User: The target is a type II bacterial toxin-antitoxin system ParE-like toxin domain-containing protein.

Target sequence: MSEGPQNREIDVYQSNRFEKALDKLPEKLQQIVEDEIDKIVDNPELGEQKKGDLSYLRVHKFKLNNQLTLLGYSWVENKIELYLLSLEPHENFYQAQKKAPKS

Starting nanobody, numbered sequentially: QWQLVESGGGLVQAGGSLRLSCTASGFPISDYIMAWYRQTAGNEREWVAFITLIGNTDYAKSVKGRFTISRDNAKNTVYLQMNSLKPEDTAVYYCATVDLDPGGETIYHWGQGTPVTVSS

Model: Every structure and binding effect here is computed, not measured.

User: What does D99F do to the binder?

Model: D99, in CDR3, forms a salt bridge with target R17. Computed binding goes down sharply with the edit. No reliable pose emerges, but losing the charge pair is a plausible cause.

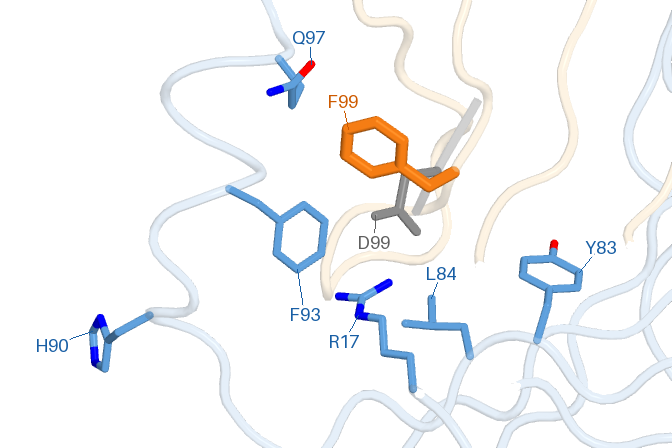
D99F near target R17 and F93, with the old side chain gray, the new one orange and target residues blue. Each close-up shows one of several predicted models, with close polar atoms joined by dashes; the description keeps to bonds found in a majority of the models.

User: What about N56S/G103D?

Model: N56 in CDR2 rests against target V76, and G103 in CDR3 grazes target L70. The calculation favors this design, which becomes the parent sequence. S56 only brushes target V76, E77 and K79, and D103 target K61 and L70, so the contacts leave the gain unexplained.

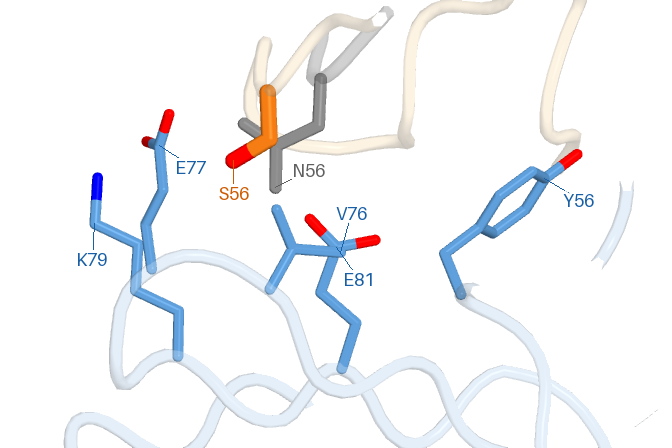
N56S beside target V76, E77 and K79.

User: And P102T/Y108K?

Model: Both CDR3 residues make faint contacts, P102 with target L70, S86 and E88, and Y108 with target L54. Computed binding goes up, and both edits are kept. The T102 backbone hydrogen-bonds to target S86, while K108 forms a salt bridge with target D53 and lies against target L54. Either edit could account for the gain.

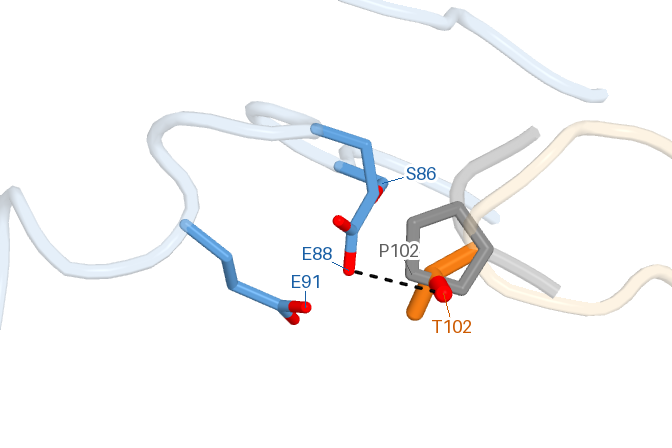
P102T near target S86 and E88.

User: How does L100T/D103Y fare?

Model: L100 nestles among target K50, L57, V59 and G72, while D103 sits near the like-charged target E88. The design is strongly disfavored and has no dependable pose. A small, polar threonine probably suits that largely hydrophobic patch poorly, though the tyrosine may also contribute.

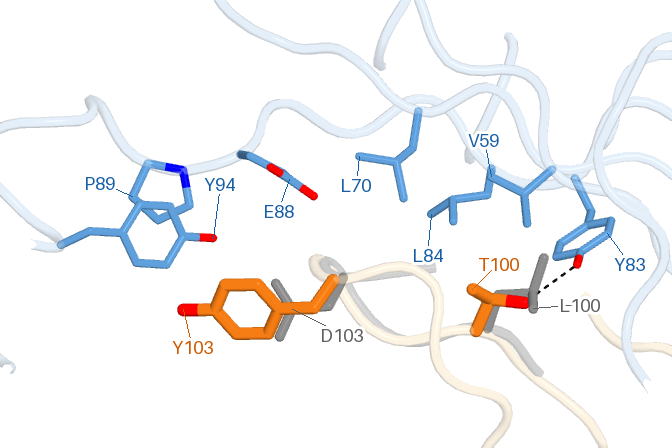
L100T/D103Y with target V59, L70, L84 and E88.

User: What happens with D99E/L100P?

Model: D99 pairs with target R17, and L100 occupies the patch around target L57 and V59. Computed binding falls steeply. E99 keeps the salt bridge, but the pose shifts and P100 meets target Y83 and L84 instead. Proline's short reach and constrained backbone are the likelier problem.

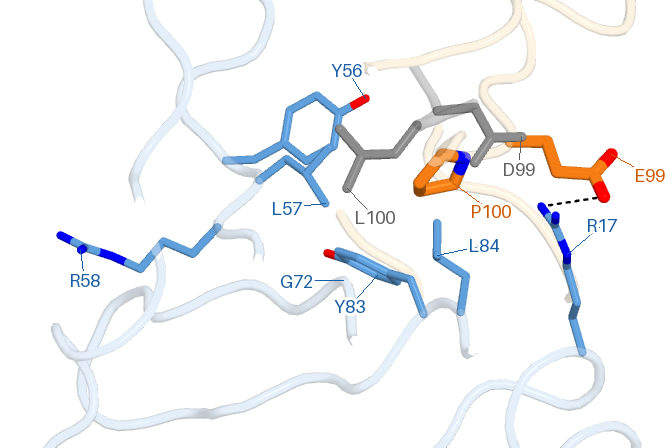
D99E/L100P with target R17, L57, Y83 and L84.

User: And D99E/T106V?

Model: D99 again starts paired with target R17, and T106 in CDR3 leans on target K50 and L54. Computed binding rises, making this the parent sequence. Both new residues keep those partners. Valine may suit the nonpolar contact better, or glutamate may reach the arginine more easily. The result also points to proline as the previous design's problem.

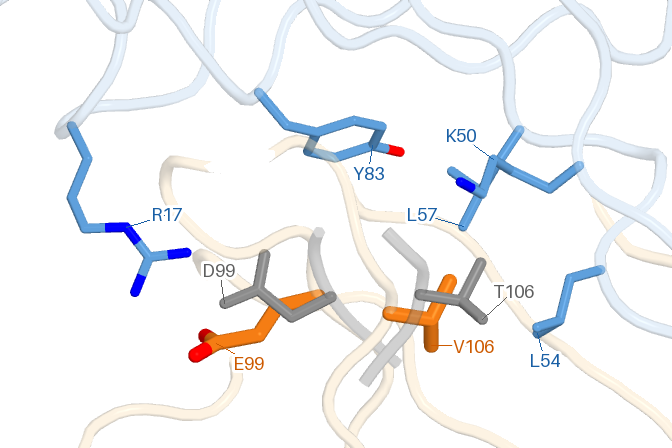
D99E/T106V with target R17, K50 and L54.

User: What does T52R/L53Y do in CDR2?

Model: T52 and the L53 backbone both hydrogen-bond to target E81, and L53 touches target S15 and Y83. The calculation heavily disfavors the pair. Both new residues contact target E81, but the two hydrogen bonds vanish, along with one from the binder's I54 backbone. The added bulk seems to disturb the loop's grip, despite arginine's complementary charge.

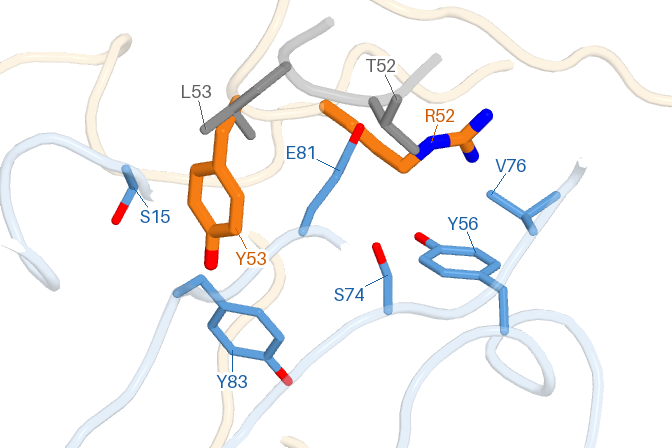
T52R/L53Y around target S15, Y56, E81 and Y83.

User: How about D31T/I33M in CDR1?

Model: D31 touches target S15, hydrogen-bonds to the backbone of target N16 and R17, and pairs with that arginine's charge. I33 meets target Y56, L57 and Y83. Computed binding goes down. T31 holds no lasting contact and M33 loses target Y56, which apparently outweighs new hydrogen bonds between binder T57 and target E77.

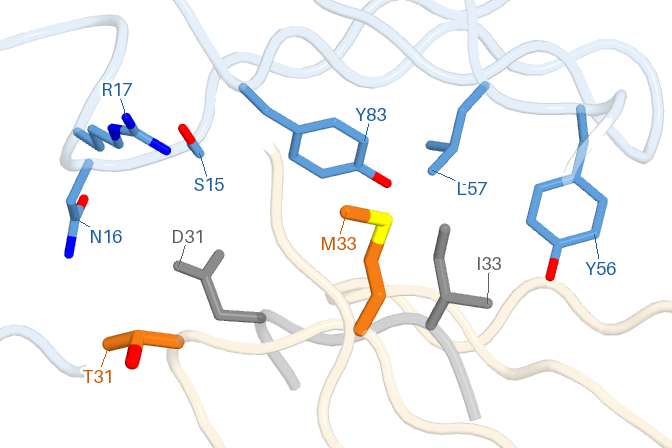
D31T/I33M with target N16, R17, Y56 and Y83.

User: What about V98E alone?

Model: V98 in CDR3 skims target L54, Y56 and L57. Computed binding drops sharply. E98 still grazes the first two but gains no charged partner, so the likely cost is placing a carboxylate in nonpolar surroundings.

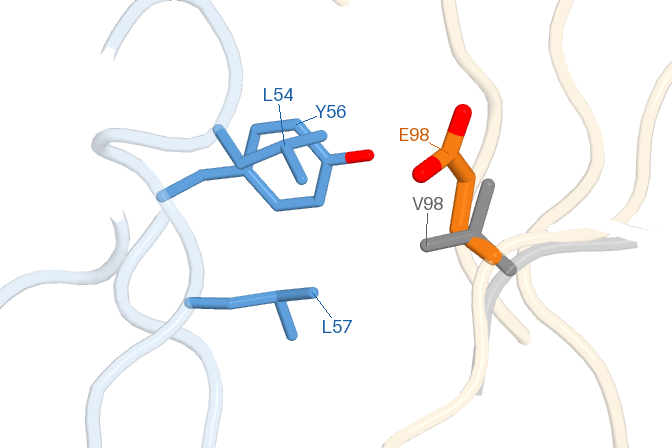
V98E beside target L54, Y56 and L57.

User: And D31G/S56N?

Model: D31 engages target S15, N16 and R17, and S56 now sits against target V76 and E77. This design is strongly disfavored. G31 makes no stable contact, and N56 only brushes target V76 and K79. Losing aspartate's polar contacts probably matters, although the reversal at 56 may add to the loss.

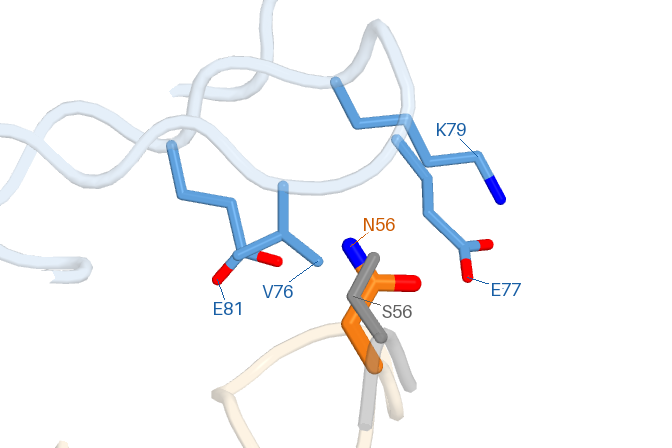
S56N near target V76, E77 and K79.

User: What comes of D31Y/E99D?

Model: Both original residues form salt bridges with target R17, and D31 also holds the neighboring target backbone. Computed binding goes far down. The pose moves, and Y31 scarcely reaches target R17 and K20, while D99 keeps its bridge. That suggests losing D31 is the larger cost, though the edits are not separated.

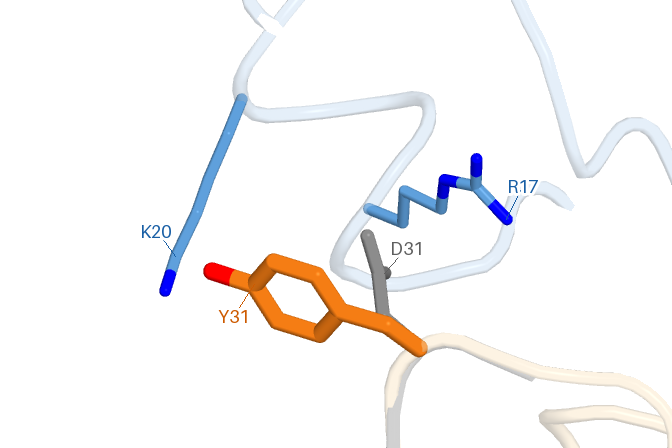
D31Y near target R17 and K20, with the old binder laid onto the new pose.

User: How does L100F fare?

Model: L100 currently contacts target L57, V59, G72 and L84. The calculation favors the edit, and it joins the parent sequence. F100 keeps those partners, adds target Y83 and makes a backbone hydrogen bond to target R17. The larger ring likely fills this hydrophobic patch better than leucine, threonine or proline.

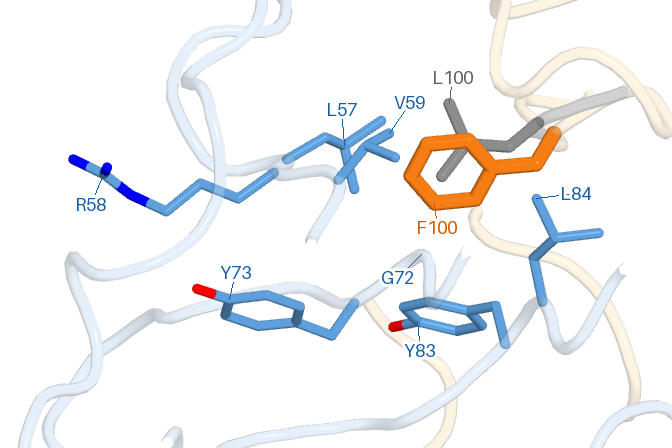
L100F among target L57, V59, G72, Y83 and L84.

User: What about T57N/K108Y?

Model: T57 in CDR2 lightly touches target V76 and E77, and K108 engages target D53 and L54. Computed binding is essentially unchanged, so the parent sequence stays. Y108 gives up the salt bridge, while the N57 backbone bonds to target E77 and binder E99 regains a bridge to target R17. These changes may cancel out.

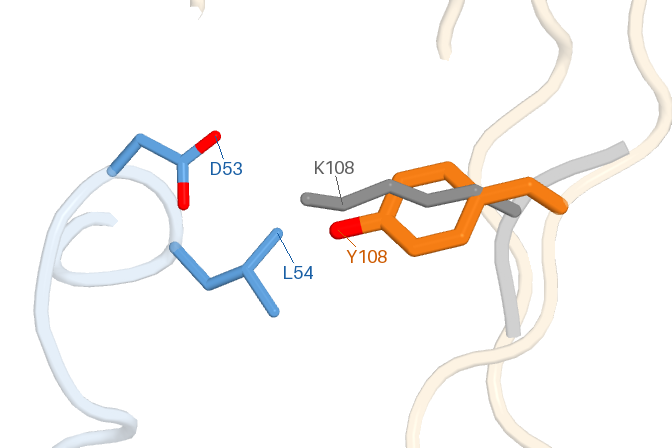
K108Y beside target D53 and L54.

User: And F50G/L53F?

Model: In CDR2, F50 lies against target Y56 and V76, and L53 against target Y13, S15 and Y83, with its backbone bonded to target E81. Computed binding declines. F53 gains contacts, including target Q14 and a backbone bond to target Y83, but G50 hardly reaches target Y56. Removing the ring at 50 probably costs more than F53 returns.

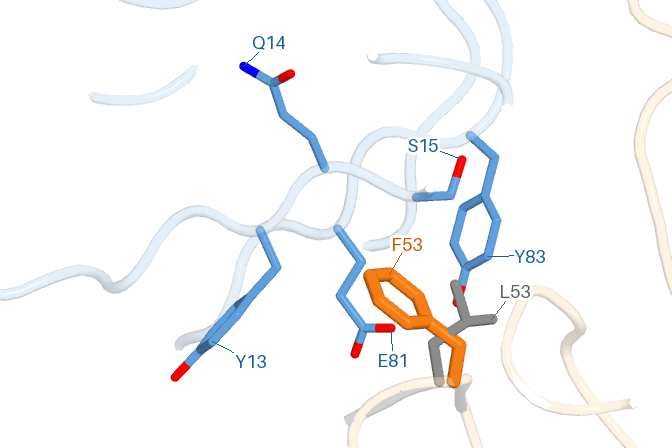
L53F with target Y13, Q14, S15, E81 and Y83.

User: What does I54L/T57S do?

Model: I54 in CDR2 contacts target Y13, K79 and E81, bonding to the last through its backbone, while T57 grazes target V76 and E77. The calculation is about neutral, and neither edit is kept. L54 preserves the same contacts and S57 stays peripheral, as might be expected of conservative swaps.

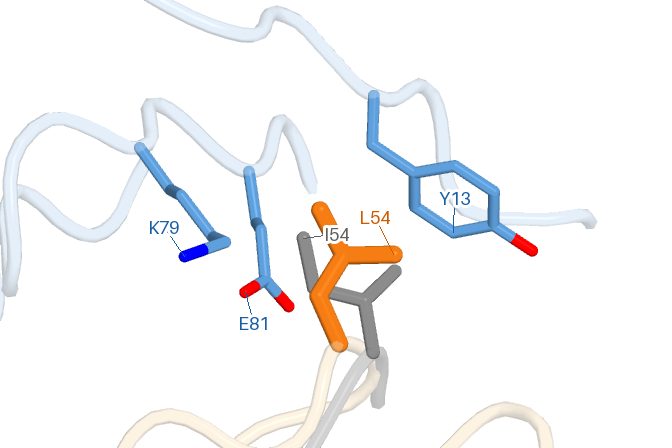
I54L beside target Y13, K79 and E81.

User: How about F50M/V98F?

Model: F50 covers target Y56 and V76, and V98 sits loosely by target L54, Y56 and L57. The design is disfavored. M50 retains only target Y56, F98 settles against target L54, and binder F100 loses its hydrogen bond to target R17. Reduced coverage at 50 or crowding at 98 could be responsible.

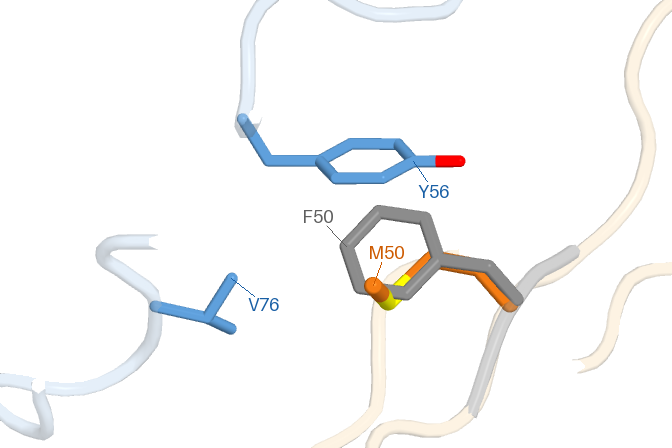
F50M near target Y56 and V76.

User: Which design comes out best, and what does this target want from a binder?

Model: The best carries N56S/D99E/L100F/P102T/G103D/T106V/Y108K. Its computed binding is far above the starting design's, and its interface is confidently predicted.

Final sequence: QWQLVESGGGLVQAGGSLRLSCTASGFPISDYIMAWYRQTAGNEREWVAFITLIGSTDYAKSVKGRFTISRDNAKNTVYLQMNSLKPEDTAVYYCATVEFDTDGEVIKHWGQGTPVTVSS

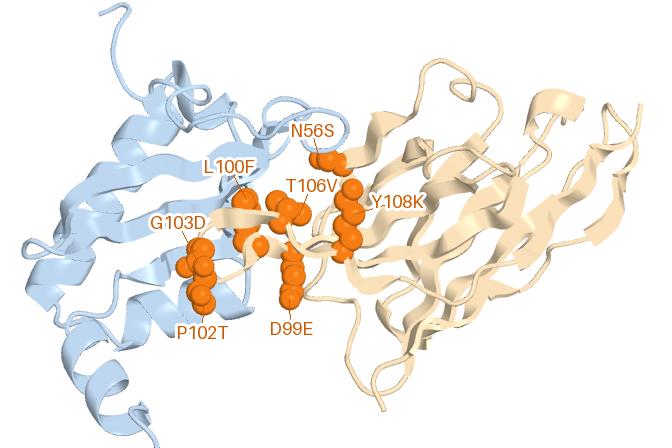
The final complex, with the target pale blue, the binder pale orange and side chains that differ from the start as orange spheres.

The predictions favor a large hydrophobic residue at binder position 100, facing target L57, V59, G72, Y83 and L84. Phenylalanine there is the only gain traced to a single edit. Elsewhere in CDR3, favored designs combine a backbone bond from T102 to target S86, nonpolar V106 against target L54, and charge pairs from E105 and K108 to target K50 and D53, respectively. They also keep an acid at 99, although its bridge to target R17 is absent from the final model.

In CDR2, the predictions favor aromatic F50 over target Y56 and V76, and a compact T52 followed by aliphatic residues at 53 and 54, preserving the hydrogen bonds to target E81. In CDR1, they favor aspartate at 31 beside target N16 and R17. Framework Y37 and W47 also contact target D53, but no edit tests them.

The calculation argues against a negative charge at 98 or phenylalanine at 99. With less certainty, because these edits come in pairs, it also disfavors threonine or proline at 100, replacing D31, removing the ring at 50, and enlarging 52 and 53 together.